Side-chain replacements in a minibinder for Anaplasma nicotinate-nucleotide adenylyltransferase

The binder covers a mostly helical patch on nicotinate-nucleotide adenylyltransferase from Anaplasma. Aromatic and aliphatic side chains line this surface, with charged and polar groups among them and on an adjoining loop. The binder is a helical miniprotein of 69 residues. All structures and effects on binding described here come from computation, and none has been measured.

Target sequence: MVVGIFGGSFDPPHEGHLHVASELAKLLRLDAVWWIVTVNPQKSKSAHSLADRISMVERIISGRMDMKVMCAGSPYSYEVVTNLQKRYTQTRFVWIAGSDTLSTMHKWYRWTELCKLLPMVLLERRGYVYNVLRMPFAVYMENERVSDLKFLLKRRRGWSIVRWKVCAASSTQIRRSAHQSA

Starting binder sequence: SFKDILFNFLKGAKEGFKEAPMNKEEQKVFIKLLGNQLRRLVGNNPLTEEEKKELYAELEKIQAEMAAM

Each variant is compared with the parent sequence, meaning the best design at that point. Residues numbered up to 69 belong to the binder, and every target residue mentioned is numbered above 100.

(1) Does A13K damage the interface between the binder and the target? Yes, predicted binding suffers badly. In helix 1 of the binder, A13 only grazes target R134 and V139, and with lysine there the complex cannot be modelled reliably. A long, positive side chain may lack room at this spot or be repelled by R134. The parent sequence keeps its alanine.

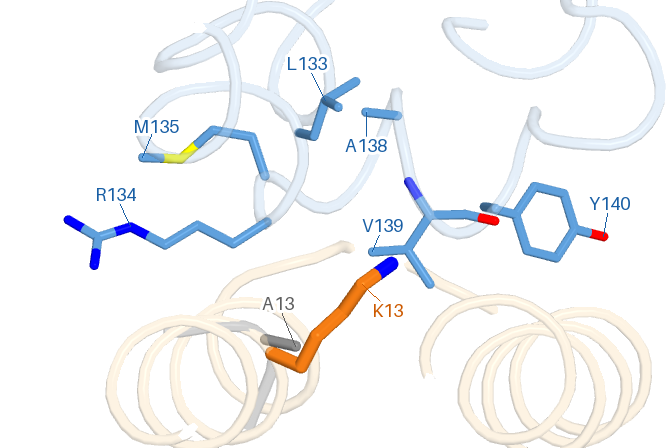
A13K is laid onto the parent's pose near target R134 and V139, with the old side chain gray, the new one orange and target residues blue. Here and below, any dashes link polar atoms that lie close in one sampled model; a bond that most other predictions lack is treated as absent in the text.

(2) Is F30V+L41K positive, negative or null for affinity? Strongly negative, by prediction. Both positions lie in helix 2, where F30 rests against target P136, V139 and Y140, and L41 against Y130. The variant has no dependable placement on the target. Shrinking one hydrophobic side chain and giving the other a charge could each be costly, but this pairing cannot apportion the loss. Neither replacement is kept.

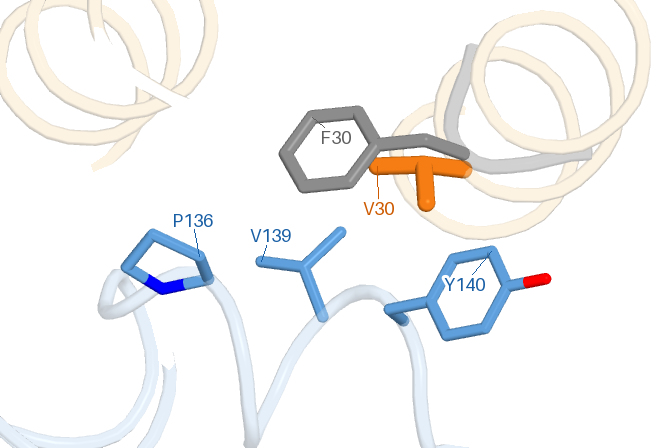
F30V is laid onto the parent's pose beside target P136, V139 and Y140.

(3) How does predicted affinity change with L33F? It holds steady. L33, in helix 2, lies against target Y140, whereas phenylalanine leans on N143. Elsewhere, the backbone of binder P21 gains a hydrogen bond to W111, and binder E26 gains packing and a hydrogen bond with T112. The exchange appears to be roughly even, and the parent sequence is unchanged.

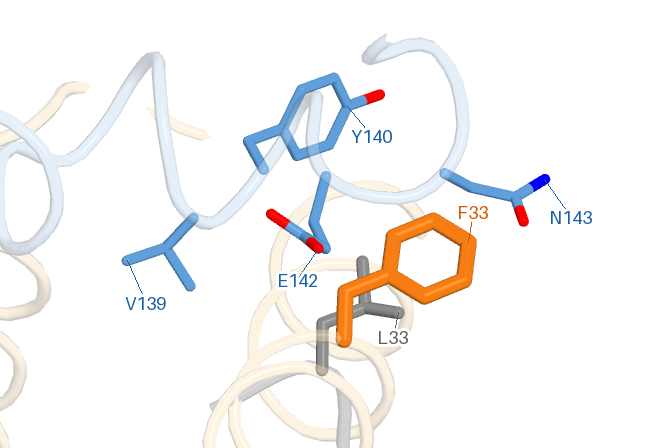
L33F is shown with target V139, Y140, E142 and N143.

(4) Would G16M+L41M harm the interface? Yes, binding is expected to suffer greatly. G16 in helix 1 sits at the edge of contact with target P136, and L41 in helix 2 meets Y130. No trustworthy complex emerges with the methionines. There may be too little space for a side chain at position 16, although a cost from L41M cannot be excluded. Both are dropped.

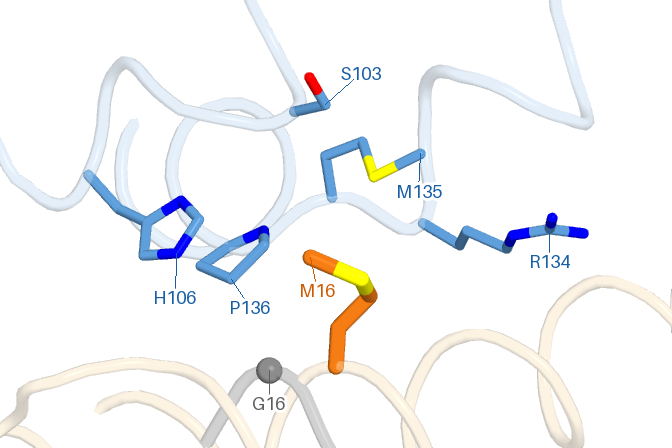
G16M is shown near target H106, R134, M135 and P136.

(5) How would you rate F2M+F9L for affinity: positive, negative or null? Positive, with a large predicted gain. In helix 1, F2 has no lasting contact with the target, but M2 reaches Y130, while L9 covers L133 and R134 as F9 does. Helix 2 also engages further: L33 meets target N143, N36 hydrogen bonds to N143, and Q37 hydrogen bonds to the backbone of L133. Slimmer side chains may let both helices settle more closely, though neither replacement can be credited alone. This variant becomes the parent sequence.

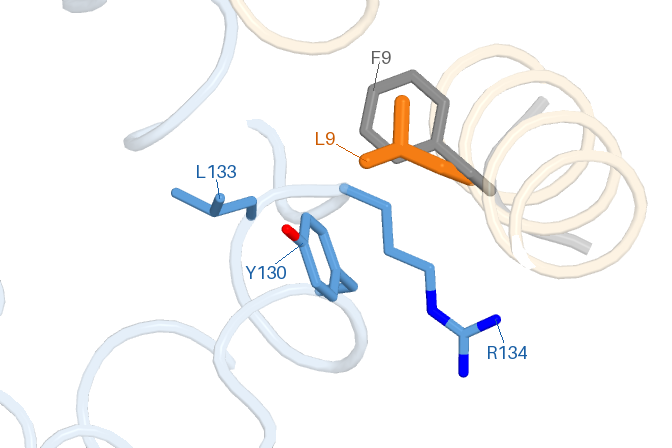
F9L is shown with target Y130, L133 and R134.

(6) What happens to predicted affinity with R40Y? It falls steeply. R40, in helix 2, forms a salt bridge with target E142. It also lies along R145, despite their like charges, and hydrogen bonds to its backbone. Tyrosine merely brushes these residues, which suggests that the site depends on arginine's charge and reach. R40 stays.

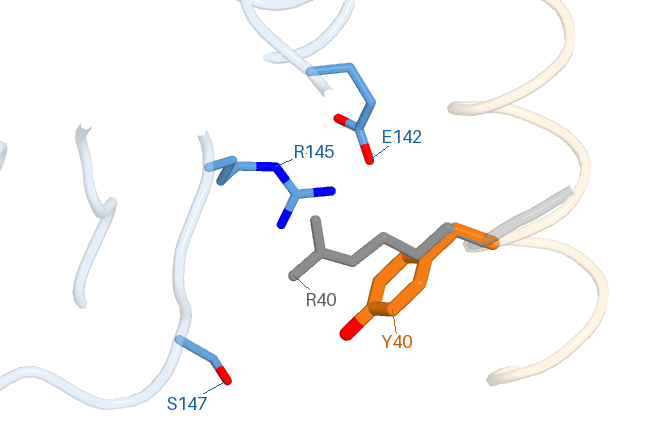
R40Y is shown with target E142, R145 and S147.

(7) Can you tell whether P21V+R40W damages the interface? It does, and predicted binding is weaker. Loop residue P21 scarcely meets target H106 and W111, while the V21 backbone hydrogen bonds to both. In helix 2, W40 gives up arginine's links to E142 and R145 and rests on A178. Binder L9 also loses L133, and L33 and N36 lose N143. These losses seem to outweigh the new bonds, and the pair is not carried forward.

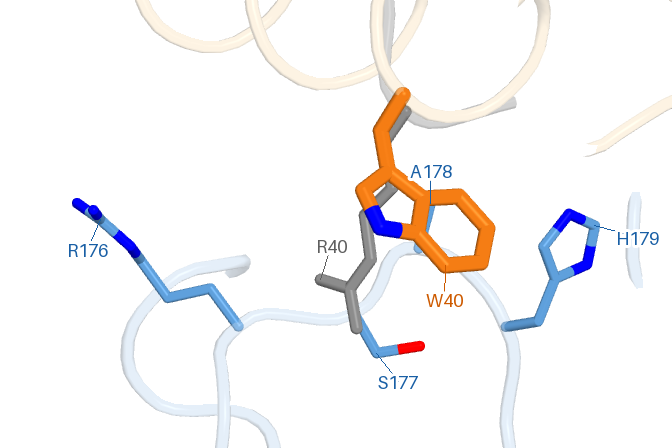
R40W is shown near target S177, A178 and H179, with the parent laid onto the variant's pose.

(8) Does N45E count as positive, negative or null for affinity? Null, according to the prediction. N45, in the loop after helix 2, hydrogen bonds to target Y130, and glutamate does the same. Keeping that bond may be why the added length and charge make little difference. The parent sequence retains N45.

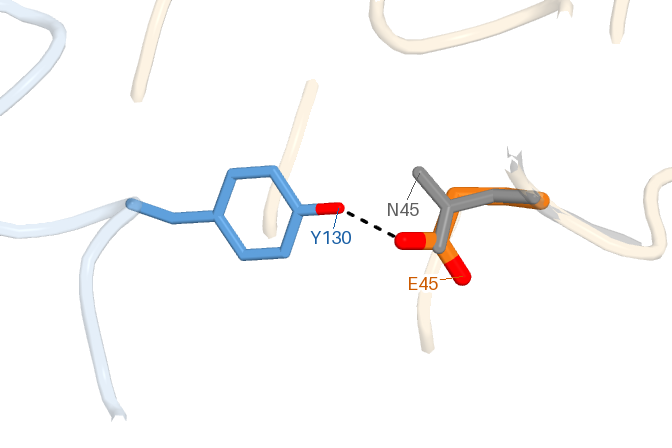
N45E is shown beside target Y130, with the parent laid onto the variant's pose.

(9) What change in predicted affinity follows from I5Y? It drops sharply. I5 in helix 1 touches target Y130, and tyrosine touches both Y128 and Y130, while binder R40 stops packing against R145. The local contacts do not explain so large a loss, though the bulky ring might shift the way the binder sits. I5 is retained.

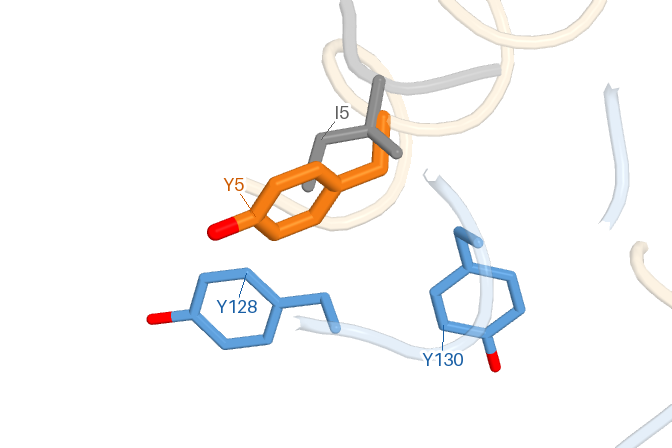
I5Y is shown with target Y128 and Y130.

(10) Does L33W hurt the interface? Yes, modelled binding suffers severely. In the current parent sequence, L33 of helix 2 sits against target Y140 and N143, and the tryptophan variant yields no credible bound arrangement. Since phenylalanine is tolerated in the starting design, the larger indole may exceed the available space. The replacement is set aside.

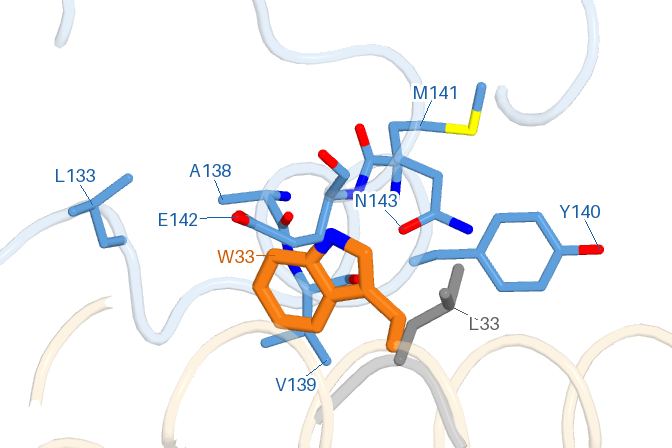
L33W is laid onto the parent's pose near target V139, Y140, E142 and N143.

(11) Would you call L34F positive, negative or null for affinity? Negative, and by a wide predicted margin. L34 in helix 2 makes a hydrophobic contact with target V139. With phenylalanine, the binder's position becomes uncertain. Both side chains are nonpolar, so the difficulty probably lies in the size or rigid shape of the ring. Leucine stays.

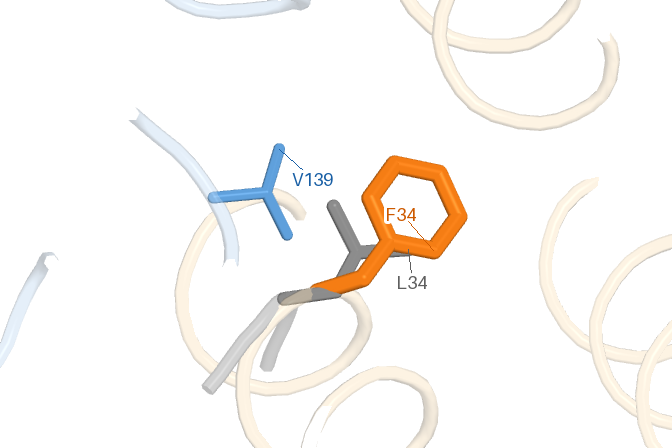
L34F is shown beside target V139.

(12) How does predicted affinity respond to F30L? It falls a long way. From helix 2, the F30 ring spans target P136, V139 and Y140, and the leucine variant cannot be placed with confidence. Aromatic rings pack well against proline and tyrosine, and a smaller aliphatic group probably leaves this patch underfilled. That reading also fits variant 2, which includes F30V. F30 is kept.

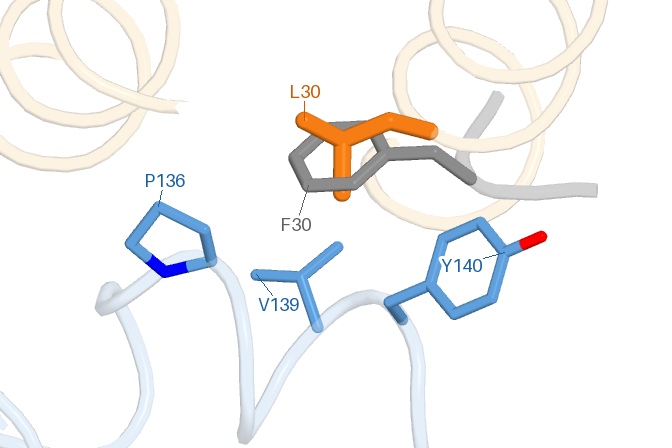
F30L is shown with target P136, V139 and Y140.

(13) Is the interface damaged by L33N? No, predicted binding benefits. Where leucine only packs against target Y140 and N143, asparagine at this helix 2 position hydrogen bonds to the Y140 backbone and to N143, and lies against E142 and N143. Binder E26 gains packing with T112, and Q37 and L41 with L133, although M22 leaves Y140. A small amide seems to suit the polar groups where the target's helix gives way to a loop. L33N joins F2M+F9L in the parent sequence.

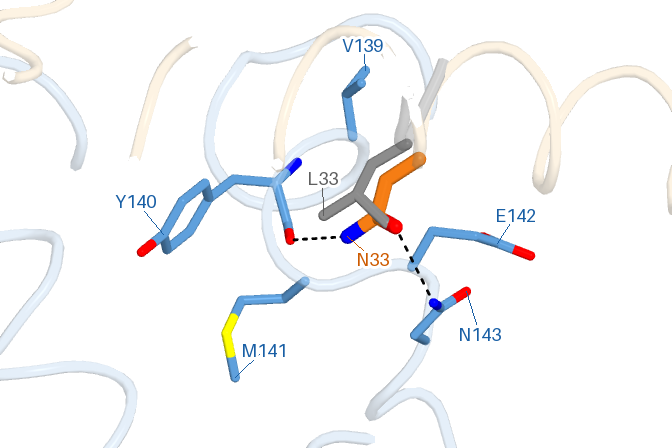
L33N is shown with target Y140, M141, E142 and N143.

(14) Is the effect of P21V on affinity positive, negative or null? The computed effect is null. In the binder's loop, valine keeps the backbone hydrogen bond that P21 now makes to target W111 and adds one to the H106 backbone, while binder N33 loses its packing with N143. This result points to R40W as the likelier cause of the loss in variant 7, although the parent sequence differs there. P21 remains.

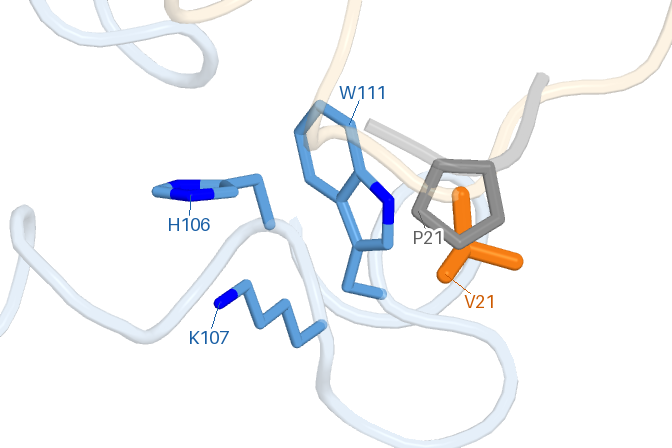
P21V is shown with target H106, K107 and W111.

(15) What does E19T+P21H do to predicted affinity? It leaves it about level. T19 in helix 1 hydrogen bonds to target H106, as E19 does. In the loop, H21 keeps the bond to W111, adds hydrogen bonds to the backbones of H106 and K107, and rests against K107. Binder N33, however, loses packing with E142 and N143, which may cancel those gains. Neither replacement is adopted.

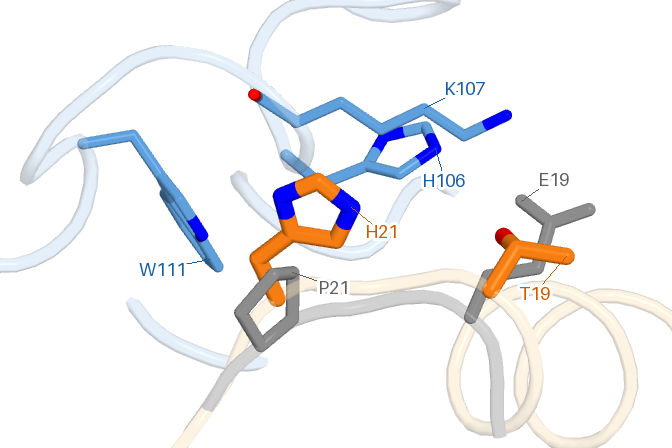
E19T+P21H is shown with target H106, K107 and W111.

(16) Would Q37K+A64K weaken the interface? No, binding is predicted to hold. Q37 in helix 2 hydrogen bonds to the backbone of target L133 and touches L133 and E142. Lysine keeps that bond, adds another to the A138 backbone, packs against V139 and E142, and forms a salt bridge with E142. Possibly offsetting this, its charge comes near R145, and binder R40 and L41 lose packing with R145 and L133, respectively. Position 64, in helix 3, has no stable target contact with either side chain. The parent sequence stands.

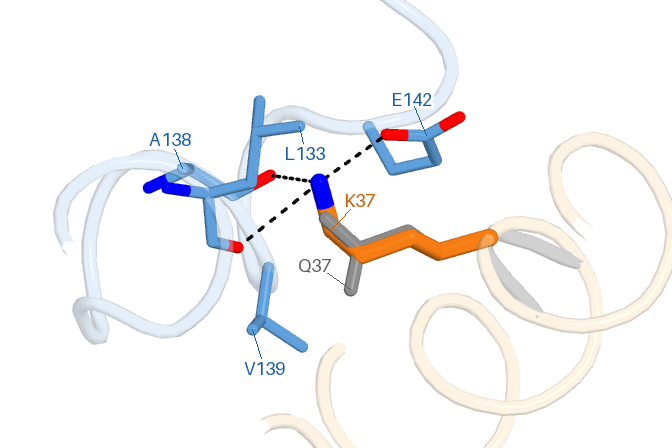
Q37K is shown with target L133, A138, V139 and E142, with the parent laid onto the variant's pose.

(17) Should N8K+Q37F be rated positive, negative or null for affinity? Negative, in the prediction. N8 in helix 1 skims target R134, and K8 makes no consistent contact. In helix 2, F37 still meets L133 and E142 but cannot supply glutamine's hydrogen bond to the L133 backbone. Packing also shifts: binder M2 and L6 leave Y130, L9 trades L133 for Y130, M22 gains Y140, and R40 gains E142. The missing bond or the rearranged helix 1 contacts could be responsible, but neither replacement is tested alone. Both are left out.

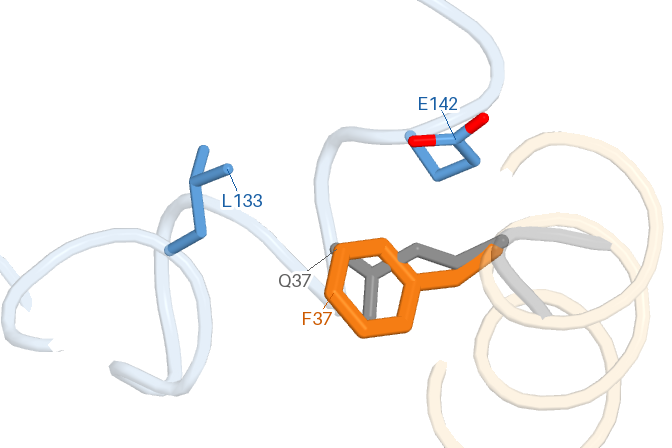
Q37F is shown with target L133 and E142, with the parent laid onto the variant's pose.

(18) How would you describe predicted affinity after I5Q? It is essentially unchanged. I5 in helix 1 lies against target Y130, which glutamine hardly reaches. That contact therefore seems dispensable, and the penalty for I5Y more plausibly reflects the added ring than the missing isoleucine. The parent sequence keeps I5.

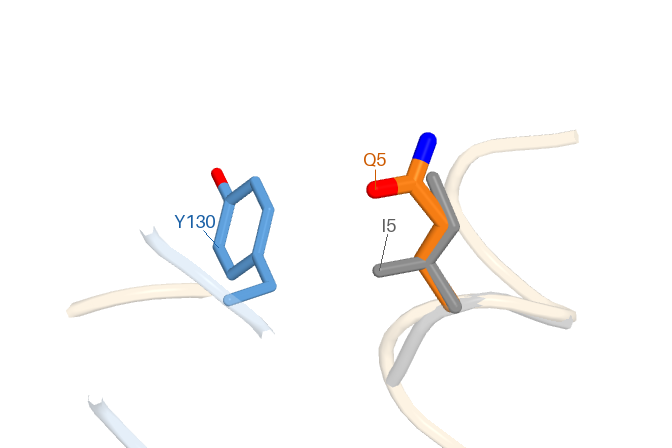
I5Q is shown beside target Y130.

The best design overall is variant 13, which carries F2M+F9L+L33N. Its predicted binding is far better than that of the starting design, and its interface is modelled with confidence.

Final binder sequence: SMKDILFNLLKGAKEGFKEAPMNKEEQKVFIKNLGNQLRRLVGNNPLTEEEKKELYAELEKIQAEMAAM

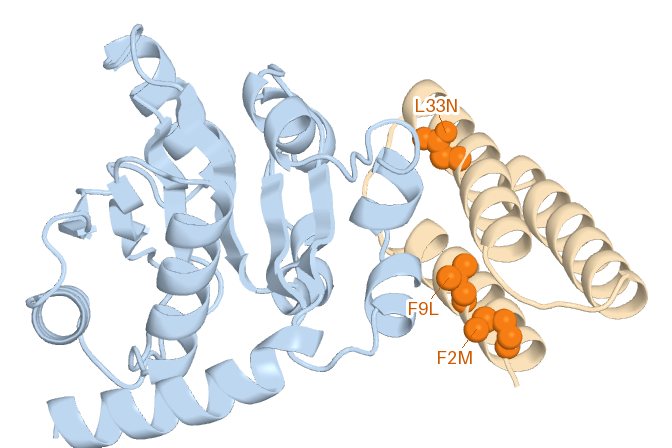
The whole final complex is shown with the target pale blue, the binder pale orange and the side chains of F2M+F9L+L33N as orange spheres.

Against this target, the predictions favor a closely fitted hydrophobic center with polar partners beside it, largely supplied by binder helix 2. They call for phenylalanine at 30 over target P136, V139 and Y140, and leucine at 34 against V139. Toward the target's loop, they prefer asparagine at 33, bonding to N143 and the Y140 backbone, and arginine at 40, pairing with E142. Position 37 accepts glutamine or lysine, both of which hydrogen bond to the L133 backbone. On helix 1, methionine at 2 and leucine at 9 are favored as a pair against target Y130, L133 and R134.

Binder positions 19, 21 and 45 appear more permissive, and extra contacts from 21 bring no predicted gain. The predictions argue against tyrosine at 5, lysine at 13, a smaller aliphatic residue at 30, tryptophan at 33, phenylalanine at 34 and an aromatic residue at 40. They also support keeping G16 and L41, though less firmly, because those positions are changed only in combination.